Designing a minibinder against a putative sensory transduction regulator

The target, a putative sensory transduction regulator from Propionibacteriaceae, possibly one domain of the full protein: MPIFGDTDDLQGADAATLGPITARRVEAALEALEVNYGEDPDGDLVAGFEGNPCWFRVSGPDNDPIAFSFNARWKAWLAPEQLGEALAAVNEWNVSQPFPRALCVQDESGELILGADYTTDHEFGVTDQQLRNDVTIAITTAINFFEYLAERFPGAVEASEEAMRDGEQDASEASAPADADEPRTS

The starting binder, 67 residues long: GFNSDKYYAEAVLALLRYYARTKGKKAKKLSYKFIKKLKKISNKDRETIKKLYEEFKEAYKELKKEQ

In silico complex, binder last:
Amino acid sequence: MPIFGDTDDLQGADAATLGPITARRVEAALEALEVNYGEDPDGDLVAGFEGNPCWFRVSGPDNDPIAFSFNARWKAWLAPEQLGEALAAVNEWNVSQPFPRALCVQDESGELILGADYTTDHEFGVTDQQLRNDVTIAITTAINFFEYLAERFPGAVEASEEAMRDGEQDASEASAPADADEPRTS
Amino acid sequence: GFNSDKYYAEAVLALLRYYARTKGKKAKKLSYKFIKKLKKISNKDRETIKKLYEEFKEAYKELKKEQ
Repeated sequence: MPIFGDTDDLQGADAATLGPITARRVEAALEALEVNYGEDPDGDLVAGFEGNPCWFRVSGPDNDPIAFSFNARWKAWLAPEQLGEALAAVNEWNVSQPFPRALCVQDESGELILGADYTTDHEFGVTDQQLRNDVTIAITTAINFFEYLAERFPGAVEASEEAMRDGEQDASEASAPADADEPRTS
Repeated sequence: GFNSDKYYAEAVLALLRYYARTKGKKAKKLSYKFIKKLKKISNKDRETIKKLYEEFKEAYKELKKEQ
């Protein structure tokens, strides 16, 4: 008997099977989307987009994963004096955009880290196609968010890269010896 | 597919910089050490960067054990 041809069946044959969300299925979605990813030291999946680190996680109560969690962090940072501007930018994004949820946190030095999160609940299962769609939305909207931040804070990326290069050079030179007085007597 | 960073070149640098800023002073020193090593690599192929990154992951795990 041919399958009755309502193309509006609730699920396609291959990619429409509901299953529990797992870290391996998130990894498979990244592979299917040809994302270059790796693992951070804690074992979480991570990829970069224009130098902005993004994590792809599963979460849930009592070690029972029920959600896909995406976490993005902007490669630049802002000075402590910019807290009001950073909070305004975060709020303006969250008011006008459905995804991702923007955030601003202050590190121990007082510098401001801007980022965004995207979380979807799959307590009752997810298809491979839905999970690939979650990952696609997370990545696409995070890239838009990073573009928004670069436009909102022009020069922040360049200033942060210059400060980082100076810090990297200073850390190396702080351990650099005064080599002139290391004679080898043999 | 997406236009993601080259996995072990730009993504590793982004991660190392994030760790240098967010994971405490000992992690900052370790992360800057590995950023310097990464910048010295002239051929940034995936296997070379992967080996460097695996070395960083092991060193970071040892750093955490000391706490």

The site combines strands and loops around the target's N36 to W55 with nearby helices, including one that carries M164 and E168. The binder's N-terminal loop runs along the target's N36, G48 and F49. Its helix 1 crosses the target's P53, W55 and W77, helix 2 lies against the target's E168, and helix 3 covers the target's E39 and P41.

All structures and binding outcomes here are computed, and none is measured in an experiment. Each variant makes one swap in the binder and is compared with the running best, initially the starting design.

1. The sequence containing R to E at position 21 is predicted to bind far more loosely. The binder's R21, in helix 1, rests against the target's W77 and forms salt bridges with its D107 and E111. With glutamate, the model cannot place the binder reliably. A negative charge facing two acidic residues probably turns attraction into repulsion, so R21 stays.

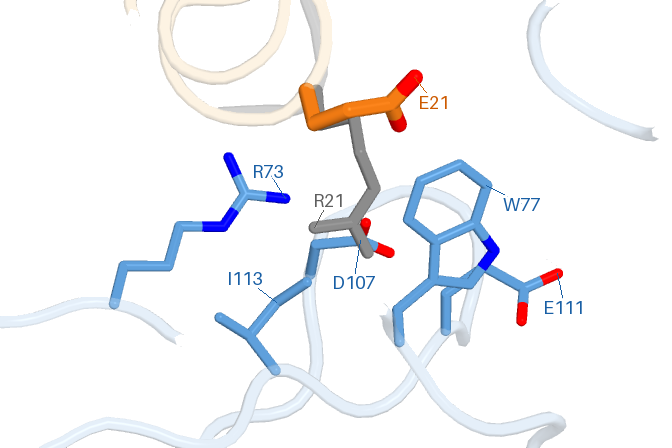
R to E at position 21 near the target's W77, D107 and E111, with the old side chain gray, the new one orange and target residues blue. Here and below, any dashes link polar atoms that lie close in one sampled model; some don't hold up in repeat predictions, and the text doesn't count them.

2. The K to R swap at position 57 is predicted to be neutral for binding. The binder's K57, in helix 3, lies against the target's P41. Arginine keeps that contact and adds a salt bridge to the target's E39 and a hydrogen bond to the backbone of its D40. Exposed polar contacts compete with water, which may be why they bring no clear gain. Lysine stays.

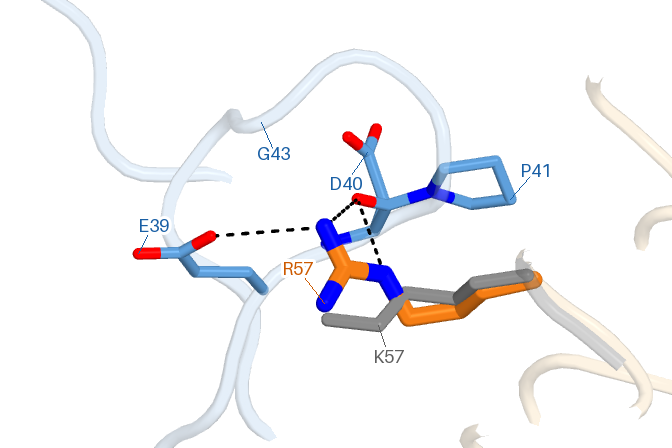
K to R at position 57 beside the target's E39, D40 and P41.

3. The variant with Y to L at position 53 gains predicted affinity. The binder's Y53, in helix 3, touches the target's E39 and hydrogen-bonds to its backbone. Leucine gives up the bond but fits against both G38 and E39 of the target. Elsewhere, the binder's Y8 engages the target's Y37 and its F2 reaches the target's T140, while its A14 leaves the target's G51. The smaller side chain may let the binder settle differently. This becomes the running best.

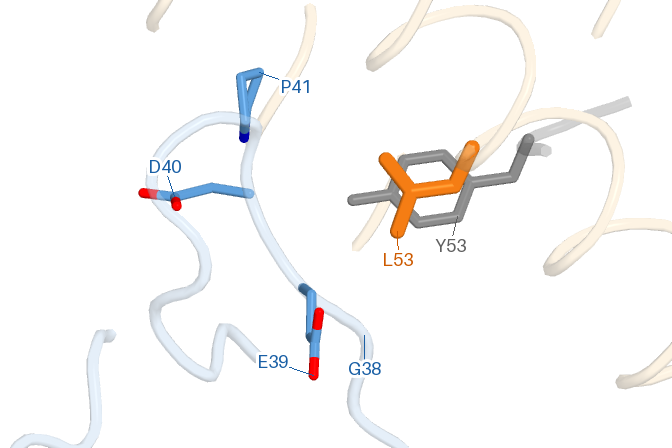
Y to L at position 53 beside the target's G38 and E39.

4. For N to Q at position 3, the model expects binding to hold. The binder's N3, in the N-terminal loop, only grazes the target around E34, N36 and F49, and the longer glutamine does much the same. A few contacts elsewhere drop out at no evident cost, and the running best is unchanged.

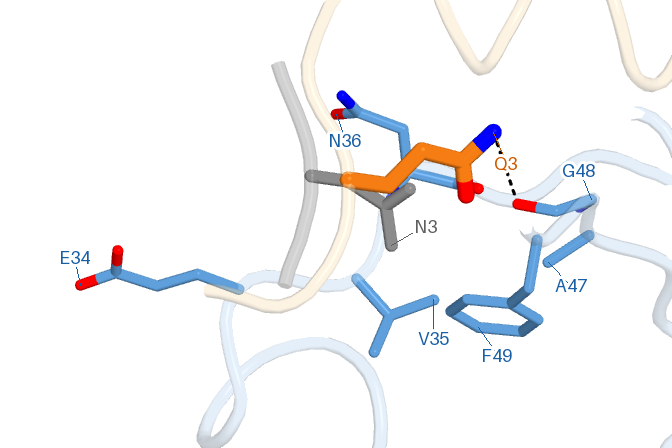
N to Q at position 3 near the target's E34, N36 and F49.

5. The sequence containing K to P at position 57 is predicted to bind much more loosely. In the running best, the binder's K57 lies along the target's E39, D40 and P41 and forms a salt bridge with that E39. Proline leaves no dependable pose. It lacks both the charge and the backbone NH that a helix uses for hydrogen bonding, so it may disrupt helix 3 as well as the contact. The swap is dropped.

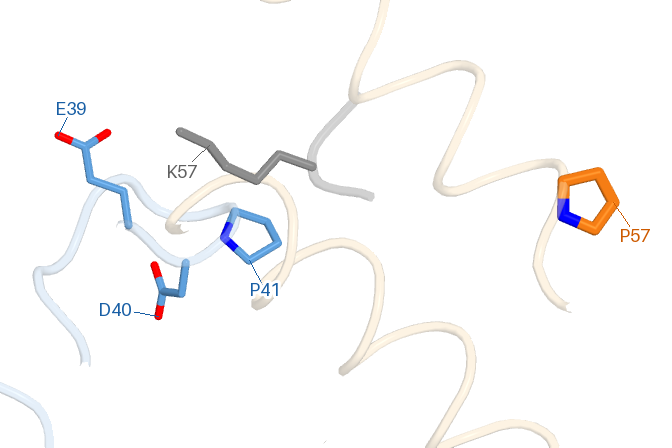
K to P at position 57, laid onto the earlier design's pose, beside the target's E39, D40 and P41.

6. The L to G swap at position 15 hurts predicted binding. The binder's L15, in helix 1, nestles against the target's D40, V46 and W55, whereas glycine only brushes the target's P53. Removing the side chain probably leaves a nonpolar patch uncovered and makes the helix more flexible. A new hydrogen bond from the binder's Y19 to the target's D42 does not compensate, and leucine stays.

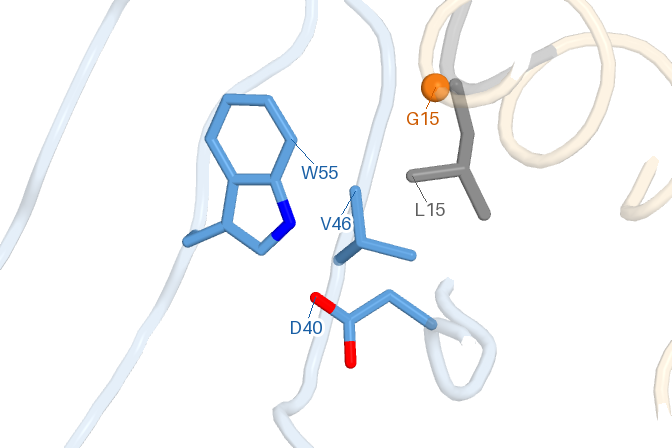
L to G at position 15 facing the target's D40, V46 and W55.

7. The variant with F to K at position 56 loses predicted affinity. The binder's F56, in helix 3, sits against the target's P41, while lysine finds no lasting contact. Aromatic faces pair well with proline rings, and a flexible, charged chain is probably a poor substitute. F56 is retained.

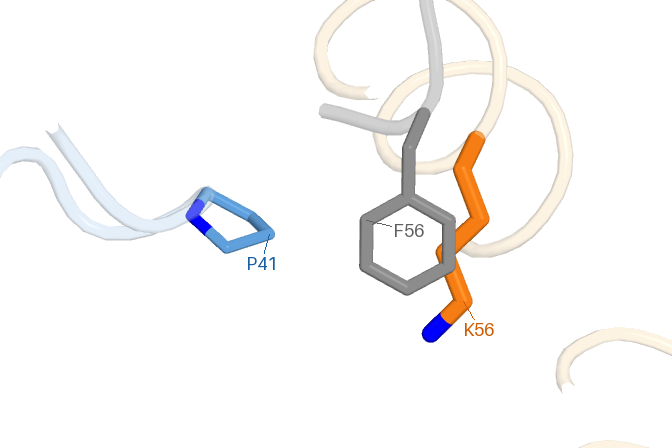
F to K at position 56 beside the target's P41.

8. For K to R at position 39, the model expects binding to stay about level. The binder's K39, in helix 2, forms a salt bridge with the target's E168, which arginine hardly reaches. This particular bridge therefore seems dispensable, perhaps because the binder's R17 also pairs with that glutamate. With no gain, the swap is set aside.

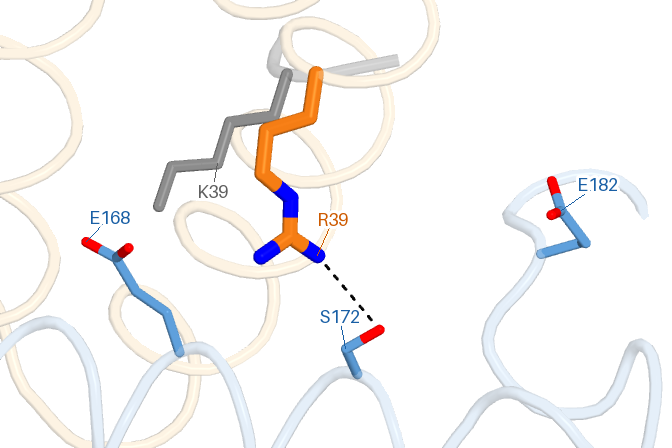
K to R at position 39 near the target's E168 and S172.

9. The sequence containing Y to D at position 32 is predicted to bind about as tightly. The binder's Y32, in helix 2, covers the target's G167, E168 and A171. Aspartate still touches the latter two but brings a negative charge close to the target's E168. The contacts do not explain why this is tolerated, though surrounding water could soften the repulsion. Tyrosine stays.

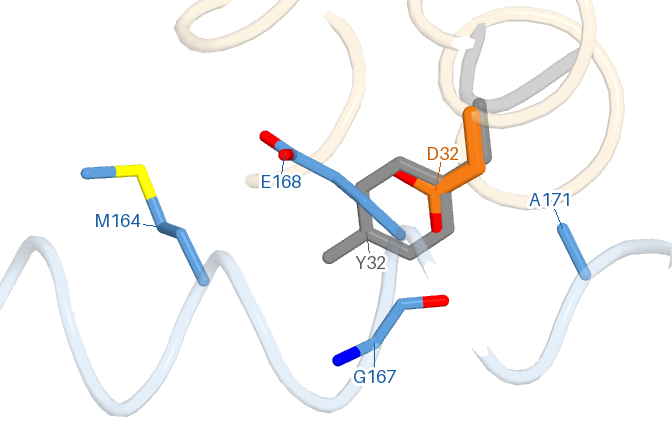
Y to D at position 32 against the target's G167, E168 and A171.

10. The Y to M swap at position 7 is neutral for predicted binding. In the running best, the binder's Y7, in the N-terminal loop, only skims the target's N36 and G48, and methionine makes no persistent contact. The ring apparently contributes little. The salt bridges from the binder's R17 and R21 to the target's E161 and E111, respectively, also vanish without clear effect. The running best stands.

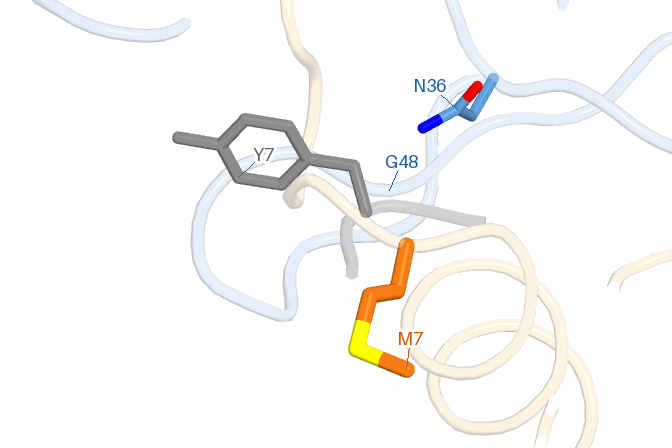
Y to M at position 7 near the target's N36 and G48.

11. The variant with A to I at position 11 makes a large gain in predicted affinity. The binder's A11, in helix 1, reaches only the target's A47. Isoleucine spans the target's N36, Y37, V46 and A47, probably filling space that a methyl group leaves empty and shielding nonpolar surface from water. The binder's G1 also gains backbone hydrogen bonds with the target's L33 and E34, and its A14 returns to the target's G51. This is the new running best.

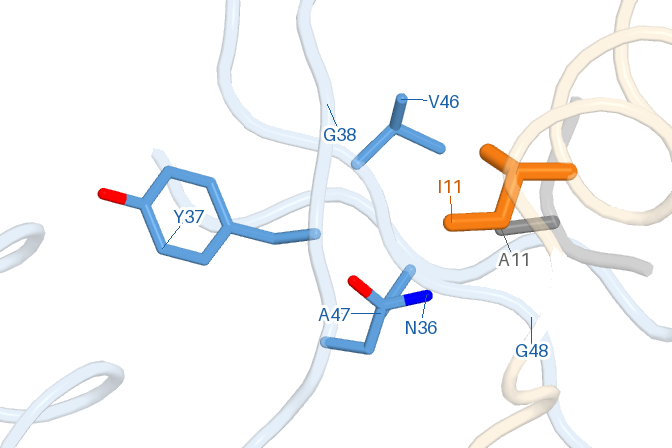
A to I at position 11 among the target's N36, Y37, V46 and A47.

12. For Y to L at position 8, the model expects binding to rise. The binder's Y8, in helix 1, now rests on the target's G38, while leucine has only glancing contact with the target's Y37 and G38. The binder's K36 gains contact with the target's S172, but its S4 and D5 lose hydrogen bonds to the target's N36. These contacts do not account for the improvement, although leucine's preference for helices might contribute. The swap joins L53 and I11 in the running best.

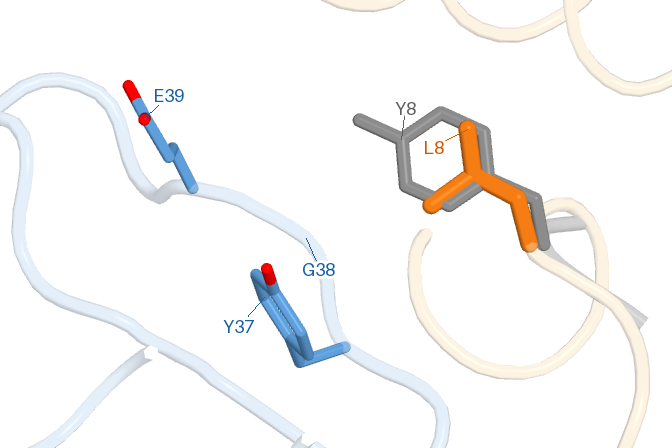
Y to L at position 8 near the target's Y37 and G38.

13. The sequence containing A to N at position 14 is predicted to bind more loosely. The binder's A14, in helix 1, fits against the target's G51 and P53, and asparagine keeps only the glycine contact. A larger, polar group probably suits this close approach poorly, and asparagine is also less favorable in a helix. The binder's S4 and D5 recover their hydrogen bonds to the target's N36, but alanine is kept.

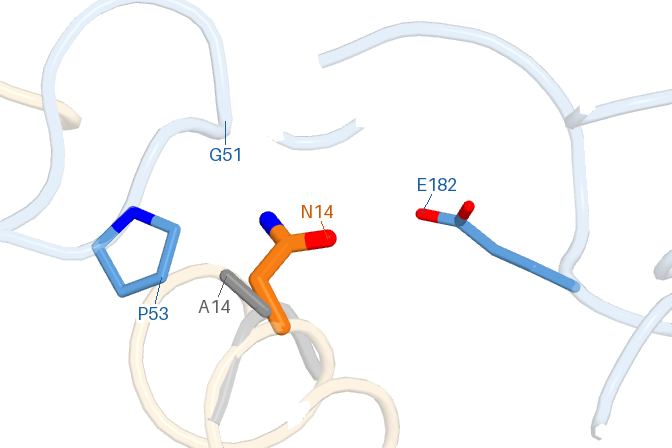
A to N at position 14 against the target's G51 and P53.

14. The F to Y swap at position 56 makes little difference to predicted binding. Tyrosine lies against the target's P41 just as the binder's phenylalanine does. Taken with the lysine variant, this suggests that the ring is useful here and an added hydroxyl is merely tolerated. F56 remains.

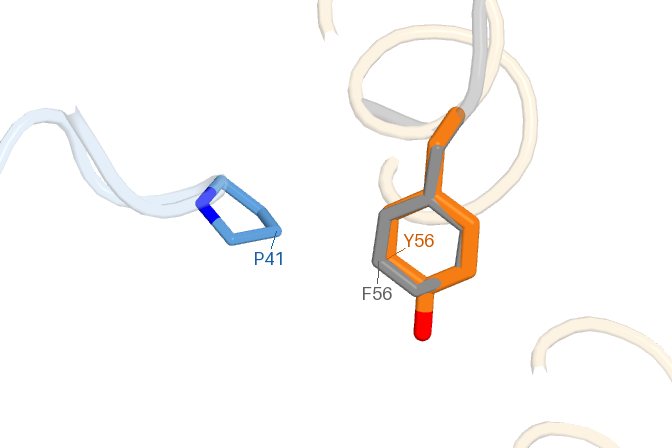
F to Y at position 56 beside the target's P41.

15. The variant with Y to L at position 60 keeps its predicted affinity. The binder's Y60, one turn along helix 3 from F56, also touches the target's P41, and leucine loses that contact. Meanwhile, the binder's S4 gains hydrogen bonds to the target's N36 and its K6 loses one. Either these shifts compensate or this ring matters little. The swap is not carried forward.

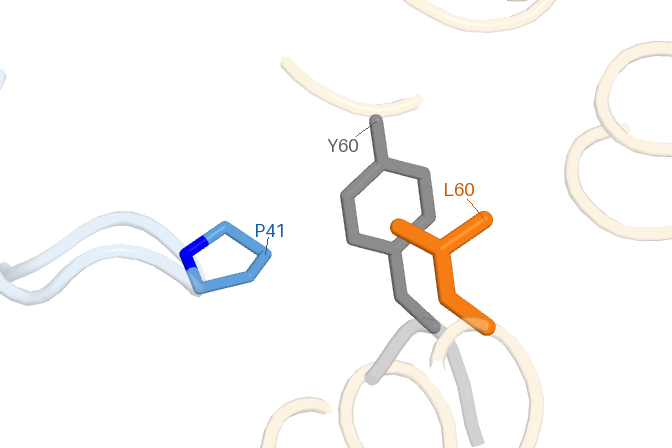
Y to L at position 60 near the target's P41.

16. For R to V at position 17, the model expects binding to fall sharply. The binder's R17, in helix 1, lies along the target's M164 and forms a salt bridge with its E168. Valine makes only faint contact with the target's K75, W77 and M164. It removes reach and charge together and is a poorer helix former, so the loss cannot be assigned to the bridge alone. Arginine stays.

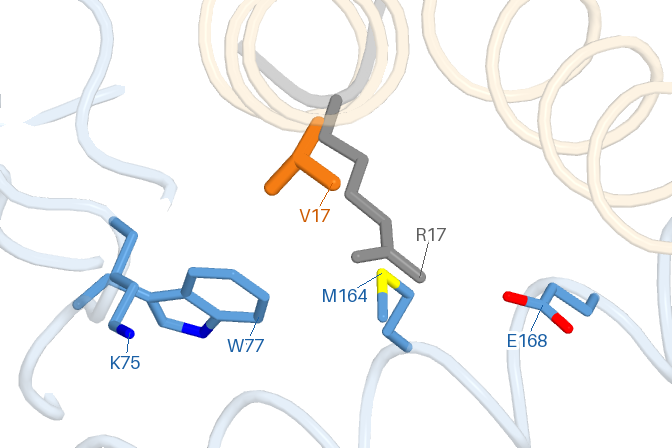
R to V at position 17 near the target's W77, M164 and E168.

17. The sequence containing I to W at position 11 is predicted to bind far more loosely. Tryptophan keeps the target's V46 and A47 but trades its N36 and Y37 for G38 and G48. The binder's G1 and K6 lose backbone hydrogen bonds, and its Y18 leaves the target's P53. The space that alanine seems to underfill is probably too small for this rigid double ring, which may push the binder out of place. I11 stays.

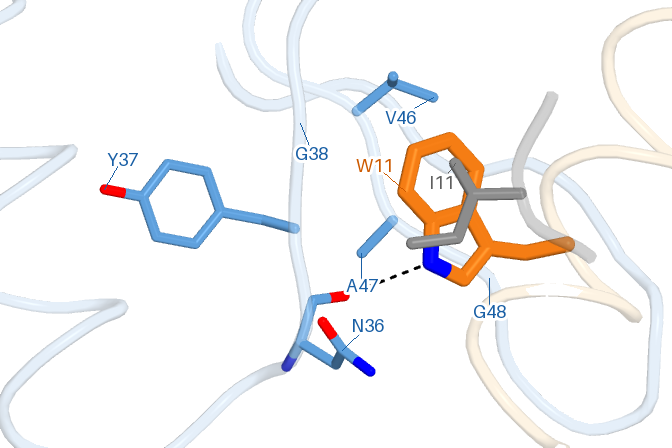
I to W at position 11 among the target's N36, Y37, G38, V46, A47 and G48.

The best design overall is variant 12, which carries Y to L at position 53, A to I at position 11 and Y to L at position 8. It is predicted to bind far better than the start, with a confidently modelled interface.

Its sequence: GFNSDKYLAEIVLALLRYYARTKGKKAKKLSYKFIKKLKKISNKDRETIKKLLEEFKEAYKELKKEQ

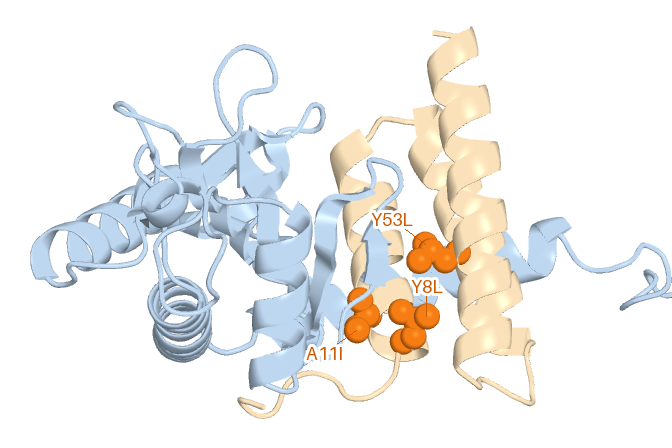
The whole final complex, with the target pale blue, the binder pale orange and the side chains that differ from the start as orange spheres.

The predictions favor a binder whose helix 1 fits the target closely. Position 11 does best with a medium-sized nonpolar side chain, isoleucine, against the target's N36, Y37, V46 and A47. Position 14 favors a small alanine at the target's G51 and P53, and position 15 a leucine by the target's W55. Arginine is preferred at position 17, reaching the target's M164 and E168, and at position 21 by the target's W77, although the salt bridges of the binder's R21 do not persist in the final model.

On helix 3, the predictions favor an aromatic ring at position 56 against the target's P41, and lysine or arginine at 57 near its E39. Leucine is preferred to tyrosine at binder positions 8 and 53, though neither leucine makes a firm target contact in the final model. Positions 3, 7, 32, 39 and 60 each tolerate the one swap tried. The binder's F2, D5 and Y18 make extensive contacts but remain untested.

The swaps the predictions disfavor are tryptophan at binder position 11, asparagine at 14, glycine at 15, valine at 17, glutamate at 21, lysine at 56 and proline at 57. Across these variants, a side chain that fits its space is a better guide to predicted binding than an added hydrogen bond or salt bridge.